Nanobody edits against a thioesterase domain-containing protein

Target, a thioesterase domain-containing protein or one domain of it: MPAQTNLKPVLTAAQINLLMETVFPQLNESAAAYEAIDVFPGGCIVRLNAGERHLRPGGTVSGPALFTLADIGGYVCVLSHAGPDALSVTTNLNINFVRKAEAGPIDGHCRILKLGKSLMVFDIDIVAGPEGHTIAHATGTYSIPPQSAANVVK

Starting nanobody: QVQLVESGGGLVQAGGSLRLSCAASGFTFSKTNFAWFRRAPGKEREFVAAIVPRRDRTFYTDSVKGRFTISRDHAKNTVSLQMNSLRPEDTAVYYCAAIQAVRGSYRYIEYWGQGTRVTVSA

The site combined a helical stretch of the target, including L18, E21 and T22, with the segment from N28 to A32, a loop around D85 and the C-terminal tail ending at K154. Numbering is sequential along each chain, with no antibody scheme. All structures and binding effects here came from computation rather than measurement.

The starting nanobody served as the first working design. With R55G and I109K, computed binding went down. In CDR2, R55 had hydrogen-bonded to the backbone of target S30, and in CDR3, I109 had packed against target K154. Neither replacement held a steady contact, and binder R54 also lost its salt bridge to target E21.

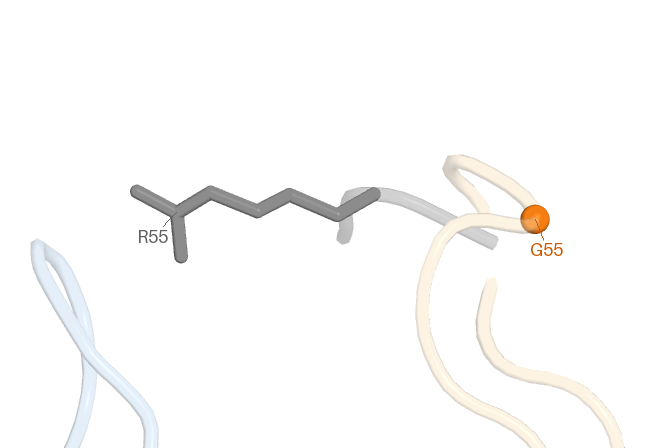
R55G, with the old binder laid onto the new pose and no target residue near enough to draw; close-ups show old side chains gray, new ones orange and target residues blue. Throughout, dashed lines are the polar contacts of just the one model drawn; some don't hold up in repeat predictions, and the text doesn't count them.

The CDR3 edits A101V and R107Q were predicted to be very harmful. A101 had rested on target T22, while R107 had only grazed target V23 and the tail. The candidate could not be placed reliably, so no new contacts explained the result.

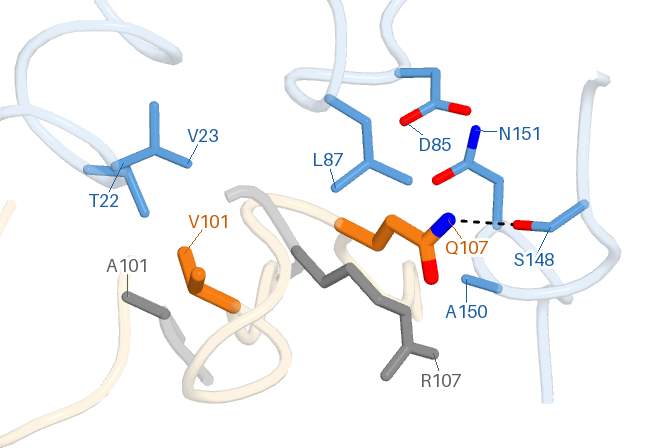
R107Q and A101V with target T22, V23, D85, L87 and N151.

I99L and Y106S, also in CDR3, raised computed binding, and this candidate became the working design. L99 packed against target L18, which isoleucine had only brushed, while S106 gave up the tyrosine's packing on target L87. Binder R55 gained a hydrogen bond to the backbone of target N28. Leucine branches farther from the backbone and may have reached L18 better, though neither edit was tested alone.

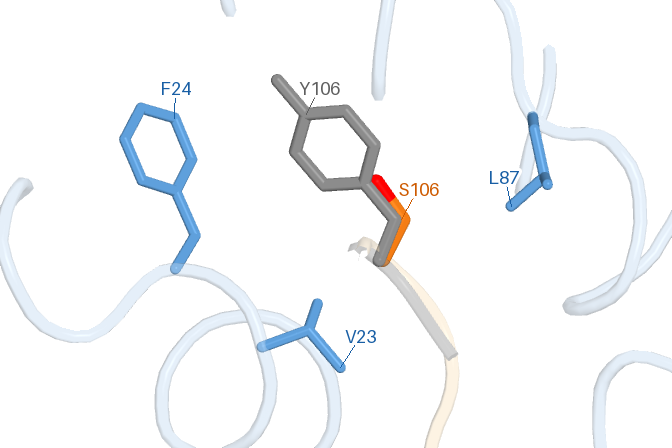
Y106S with target V23, F24 and L87.

Y108D and Y111R sent computed binding sharply down. Y108 had lain against target L19, V23 and N151, and Y111 against target K154. Neither charged replacement kept a steady contact, the pose shifted, and binder N33 lost its hold on target L18 and T22. The rings probably supplied nonpolar surface that helped seat the nanobody.

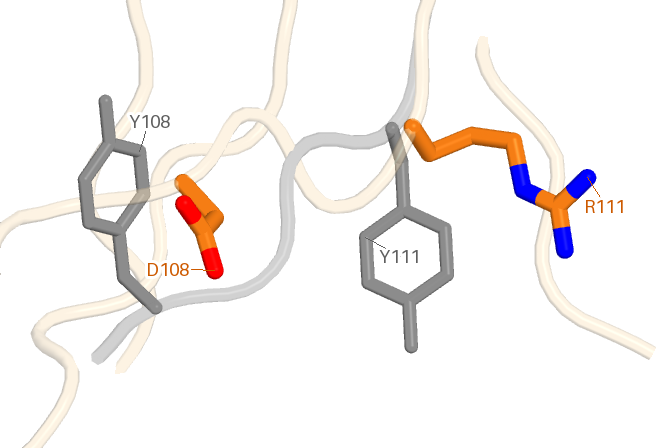
Y108D and Y111R, with the old binder laid onto the new pose and no target residue within drawing range.

The pair S105G and R107H was predicted to be harmful. Position 105 stayed marginal, and H107 gained packing on target P84 and D85. Binder R55, however, lost its contacts with target N28 and A31, which may have outweighed that local gain.

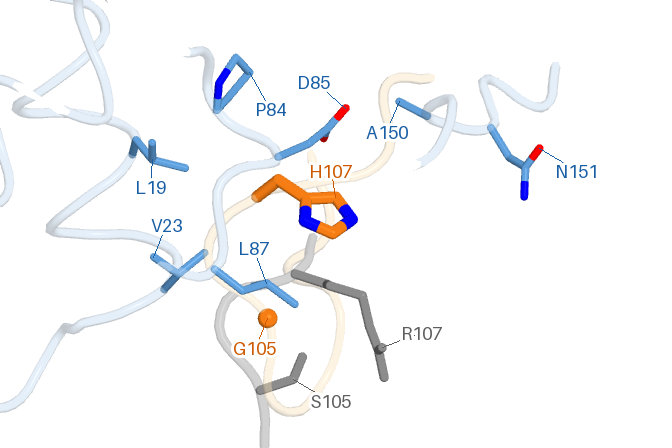
R107H and S105G with target V23, P84, D85 and L87.

With T28I, R55G, L99V and R107G together, computed binding fell steeply. Binder position 28 had no steady contact either way, V99 still met target L18, and position 107 remained peripheral. The clearest loss was at position 55, where glycine had no side chain to donate hydrogen bonds to the backbone of target N28 and E29.

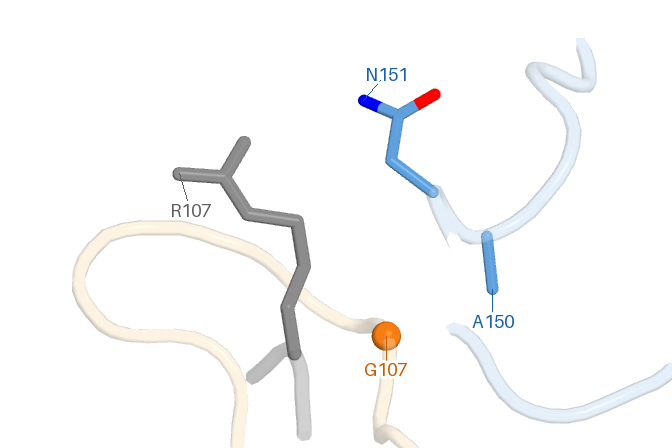
R107G with target A150 and N151.

R54S and V102I were predicted to be helpful, and both entered the working design. S54 gave up a salt bridge to target E21 and packing on target P25 and E29, while I102 just reached target V152. Elsewhere, binder F47 gained packing on target L18, binder I109 met target V152, and binder R107 hydrogen-bonded to the backbone of target D85. The benefit may therefore have come indirectly, through better seating of the rest of the interface.

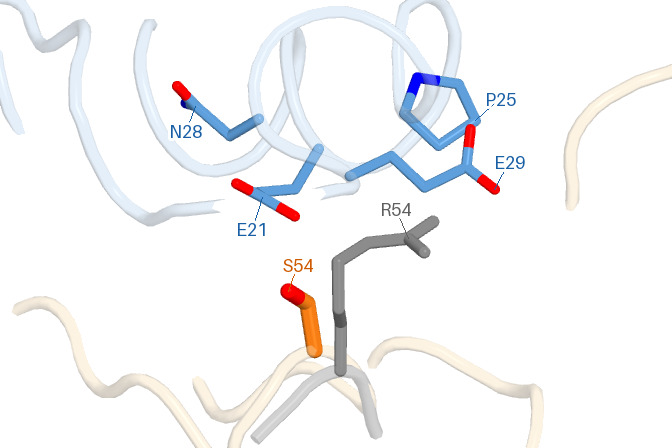
R54S with target E21, P25, N28 and E29.

A candidate combining S54Y, R55Y, F59Y and R107K showed a large drop in computed binding. Each tyrosine found a contact, but Y55 traded the arginine's bonds to the backbone of target N28 and E29 for bonding to target S30. R107 had bonded to the backbone of target D85 and A149 and formed a salt bridge with D85, whereas K107 merely packed on A149. Lysine kept the charge but probably could not replace the branched guanidinium group.

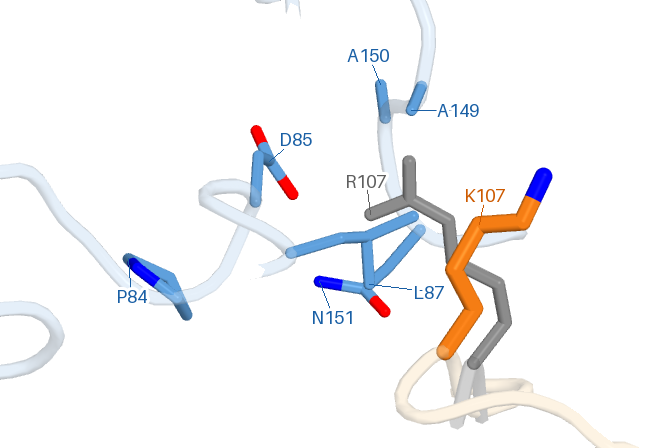
R107K with target D85, L87, A149 and N151.

After S106F and R107Q, computed binding went down. F106 packed against target V23 and L87, which serine had only skimmed, but Q107 lost the arginine's links to the target's D85 loop and tail. The added hydrophobic contact apparently did not repay that loss.

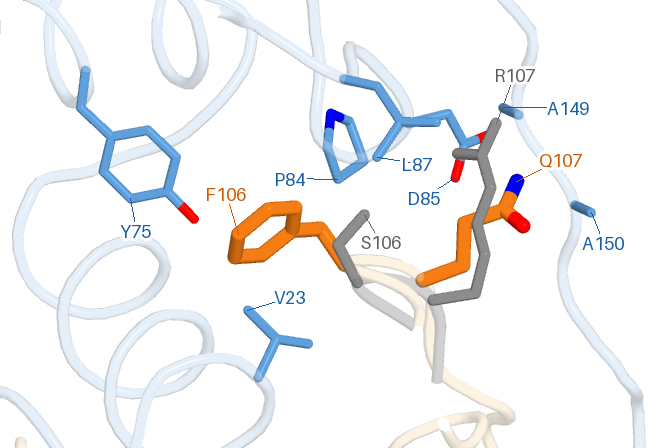
R107Q and S106F with target V23, D85, L87 and A149.

L99I with I109K was predicted to be harmful. I99 still packed on target L18 and also reached target T22. K109 lost the isoleucine's contacts with target V152 and K154, and neighbouring binder R107 and Y108 lost hydrogen bonds to the tail. A positive charge plausibly fitted poorly beside the target's own lysine.

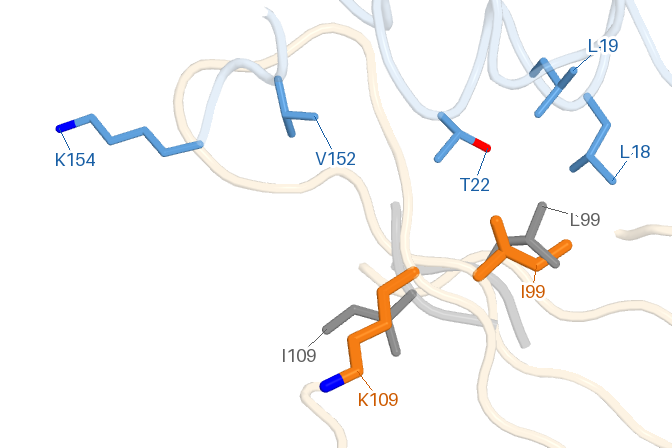
L99I and I109K with target L18, T22, V152 and K154.

V52G and E110L lowered computed binding greatly and left no dependable pose. V52 had packed against target E21, and E110 had paired backbone to backbone with target V152 and K154. Leucine can in principle make those same backbone bonds, so the cause remained uncertain.

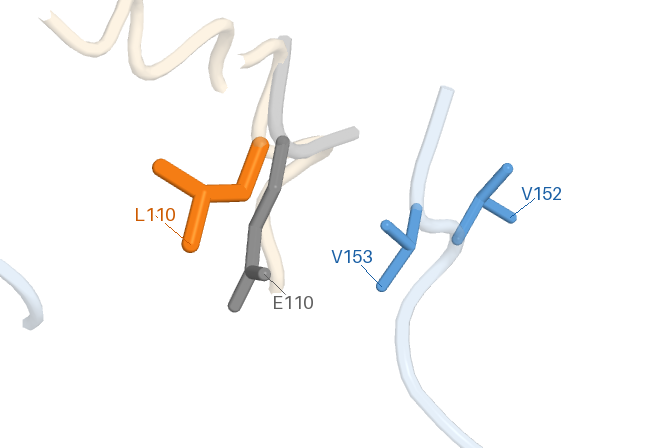
E110L, with the candidate laid onto the earlier design's pose, beside target V152 and V153.

R55G paired with I109Y was predicted to be very harmful. Y109 retained packing on target V152 and K154, whereas G55 lost the contacts with target N28, E29 and A31. That pointed to the missing arginine, although the contacts did not explain why this pair cost more than R55G with I109K had.

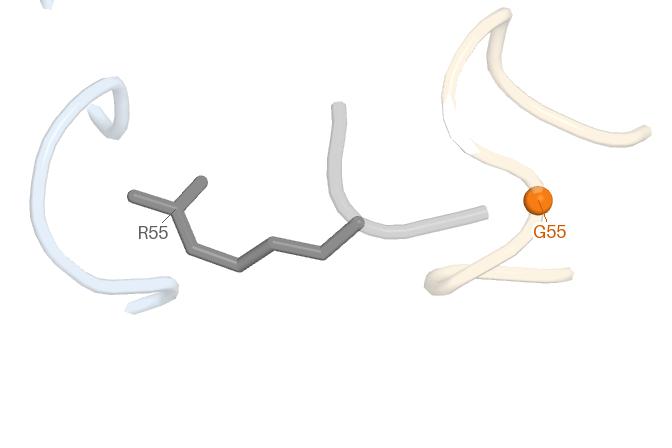
R55G, with the old binder laid onto the new pose and no target residue close enough to show.

N33I, R55M, E110F and Y111E brought computed binding far down. I33 kept packing but could not hydrogen-bond to target T22 as asparagine had, and M55 and E111 made no steady contacts. In a shifted pose, F110 lay against target L11, Q15 and L18 instead of pairing with the tail. The new nonpolar contacts seemed a poor substitute for the original arrangement.

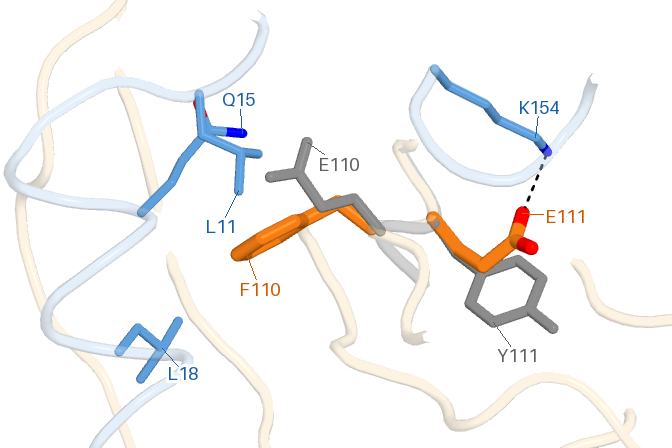
E110F and Y111E, with the old binder laid onto the new pose, beside target L11, Q15, L18 and K154.

With N33S, Q100E, R103P and I109V, computed binding went up, and all four joined the working design. In CDR1, S33 kept the hydrogen bond to target T22 but stopped packing on target L18, which binder V52 now contacted. V109 preserved the packing on the tail, E100 only grazed target T22, and P103 had no steady contact. These modest changes did not reveal which edit mattered.

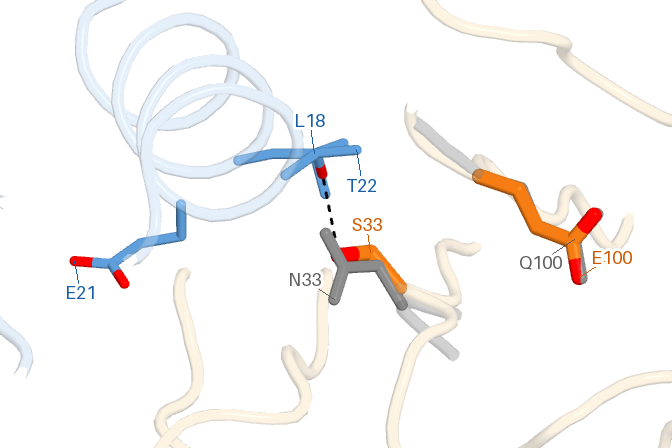
N33S and Q100E with target L18, E21 and T22.

The edits A50E and Y111L were predicted to be very harmful, and no trustworthy pose emerged. A50 had sat against target L18, and Y111 against target K154. A larger, charged side chain was probably hard to accommodate beside that leucine, but losing the tyrosine may also have contributed.

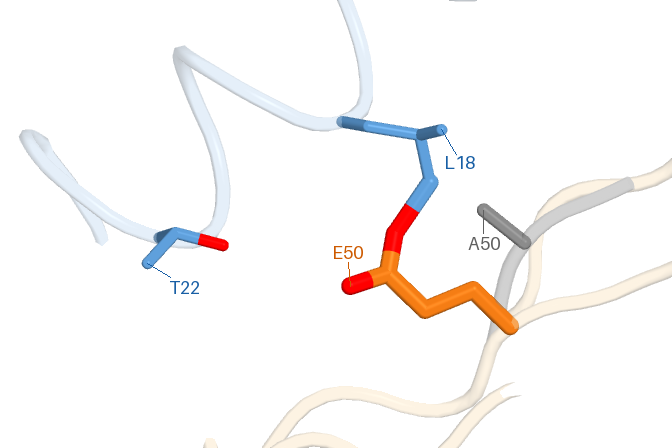
A50E with target L18 and T22.

F59N, S106G, R107S and V109W drove computed binding steeply down. N59 kept contact with target A14 but lost target N17 and E21, and S107 lost the bonds to target D85 and A149. Position 106 stayed marginal, and W109, despite its size, only brushed target V152. Contact thus thinned at the helix, loop and tail together.

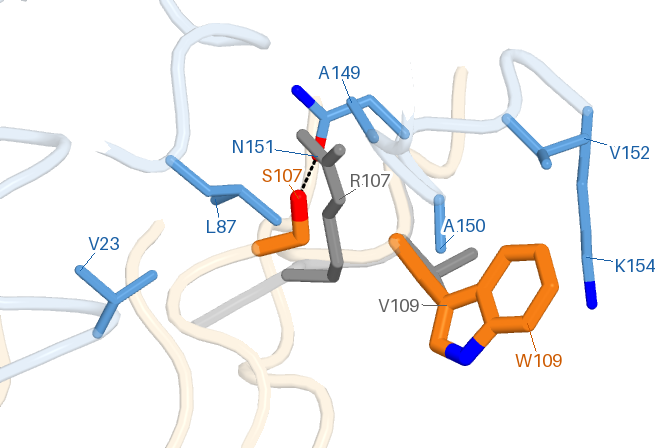
R107S and V109W with target L87, A149, V152 and K154.

For F59L and R107L, the fall in computed binding was large. L59 packed on target N17 and L18 but no longer on A14 or E21. L107 kept some packing, on target L87 and A150, but its side chain could not donate hydrogen bonds. Hydrophobic character alone appeared insufficient at one or both positions.

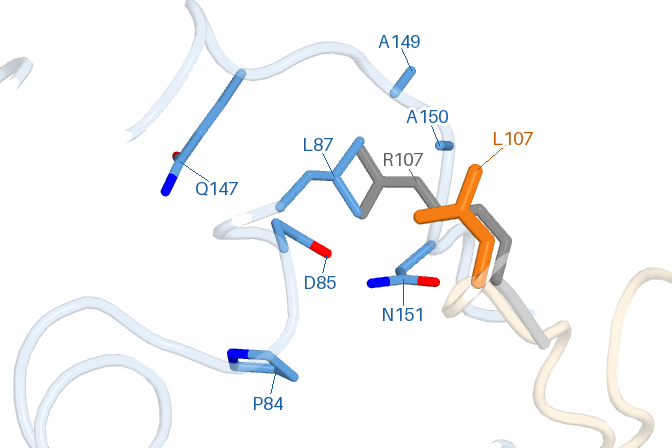
R107L with target D85, L87, A149 and A150.

The best design carried N33S, R54S, I99L, Q100E, V102I, R103P, Y106S and I109V. Its computed binding was far above that of the start, and its interface was predicted with confidence.

Final nanobody: QVQLVESGGGLVQAGGSLRLSCAASGFTFSKTSFAWFRRAPGKEREFVAAIVPSRDRTFYTDSVKGRFTISRDHAKNTVSLQMNSLRPEDTAVYYCAALEAIPGSSRYVEYWGQGTRVTVSA

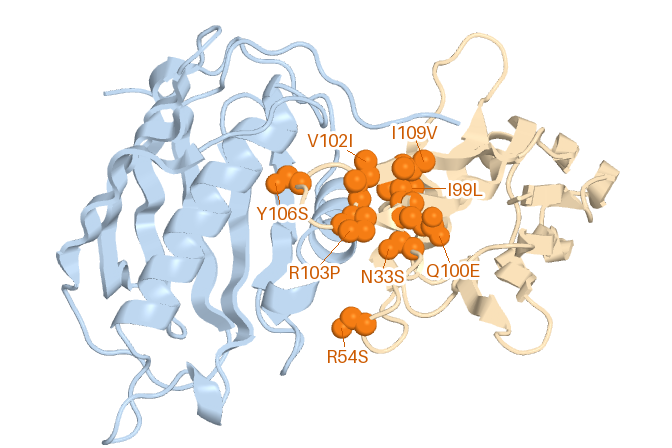
The whole final complex, with the target pale blue, the binder pale orange and side chains that differ from the start as orange spheres.

The predictions favored a binder that covered the target helix while holding the nearby loops and tail, though edits always came in groups and single-position preferences remain inferences. Around target L18, they favored nonpolar binder residues: F47, a small A50, V52 and L99. Alongside these were phenylalanine at 59, a small hydrogen-bonding residue at 33 facing target T22, and R57 in a salt bridge with target E21.

They also favored arginine at binder position 55, bonding to the target backbone from N28 to S30, and at 107, bridging target D85 and A149. The tail was best served by binder tyrosines at 108 and 111, valine or isoleucine at 109, and backbone pairing through E110. Serine was acceptable at binder positions 54 and 106. The predictions argued against replacing R55 or R107, putting charge at binder positions 50, 108, 109 or 111, placing a bulky ring at 109, or gaining hydrophobic contact at the cost of hydrogen bonds to the target backbone.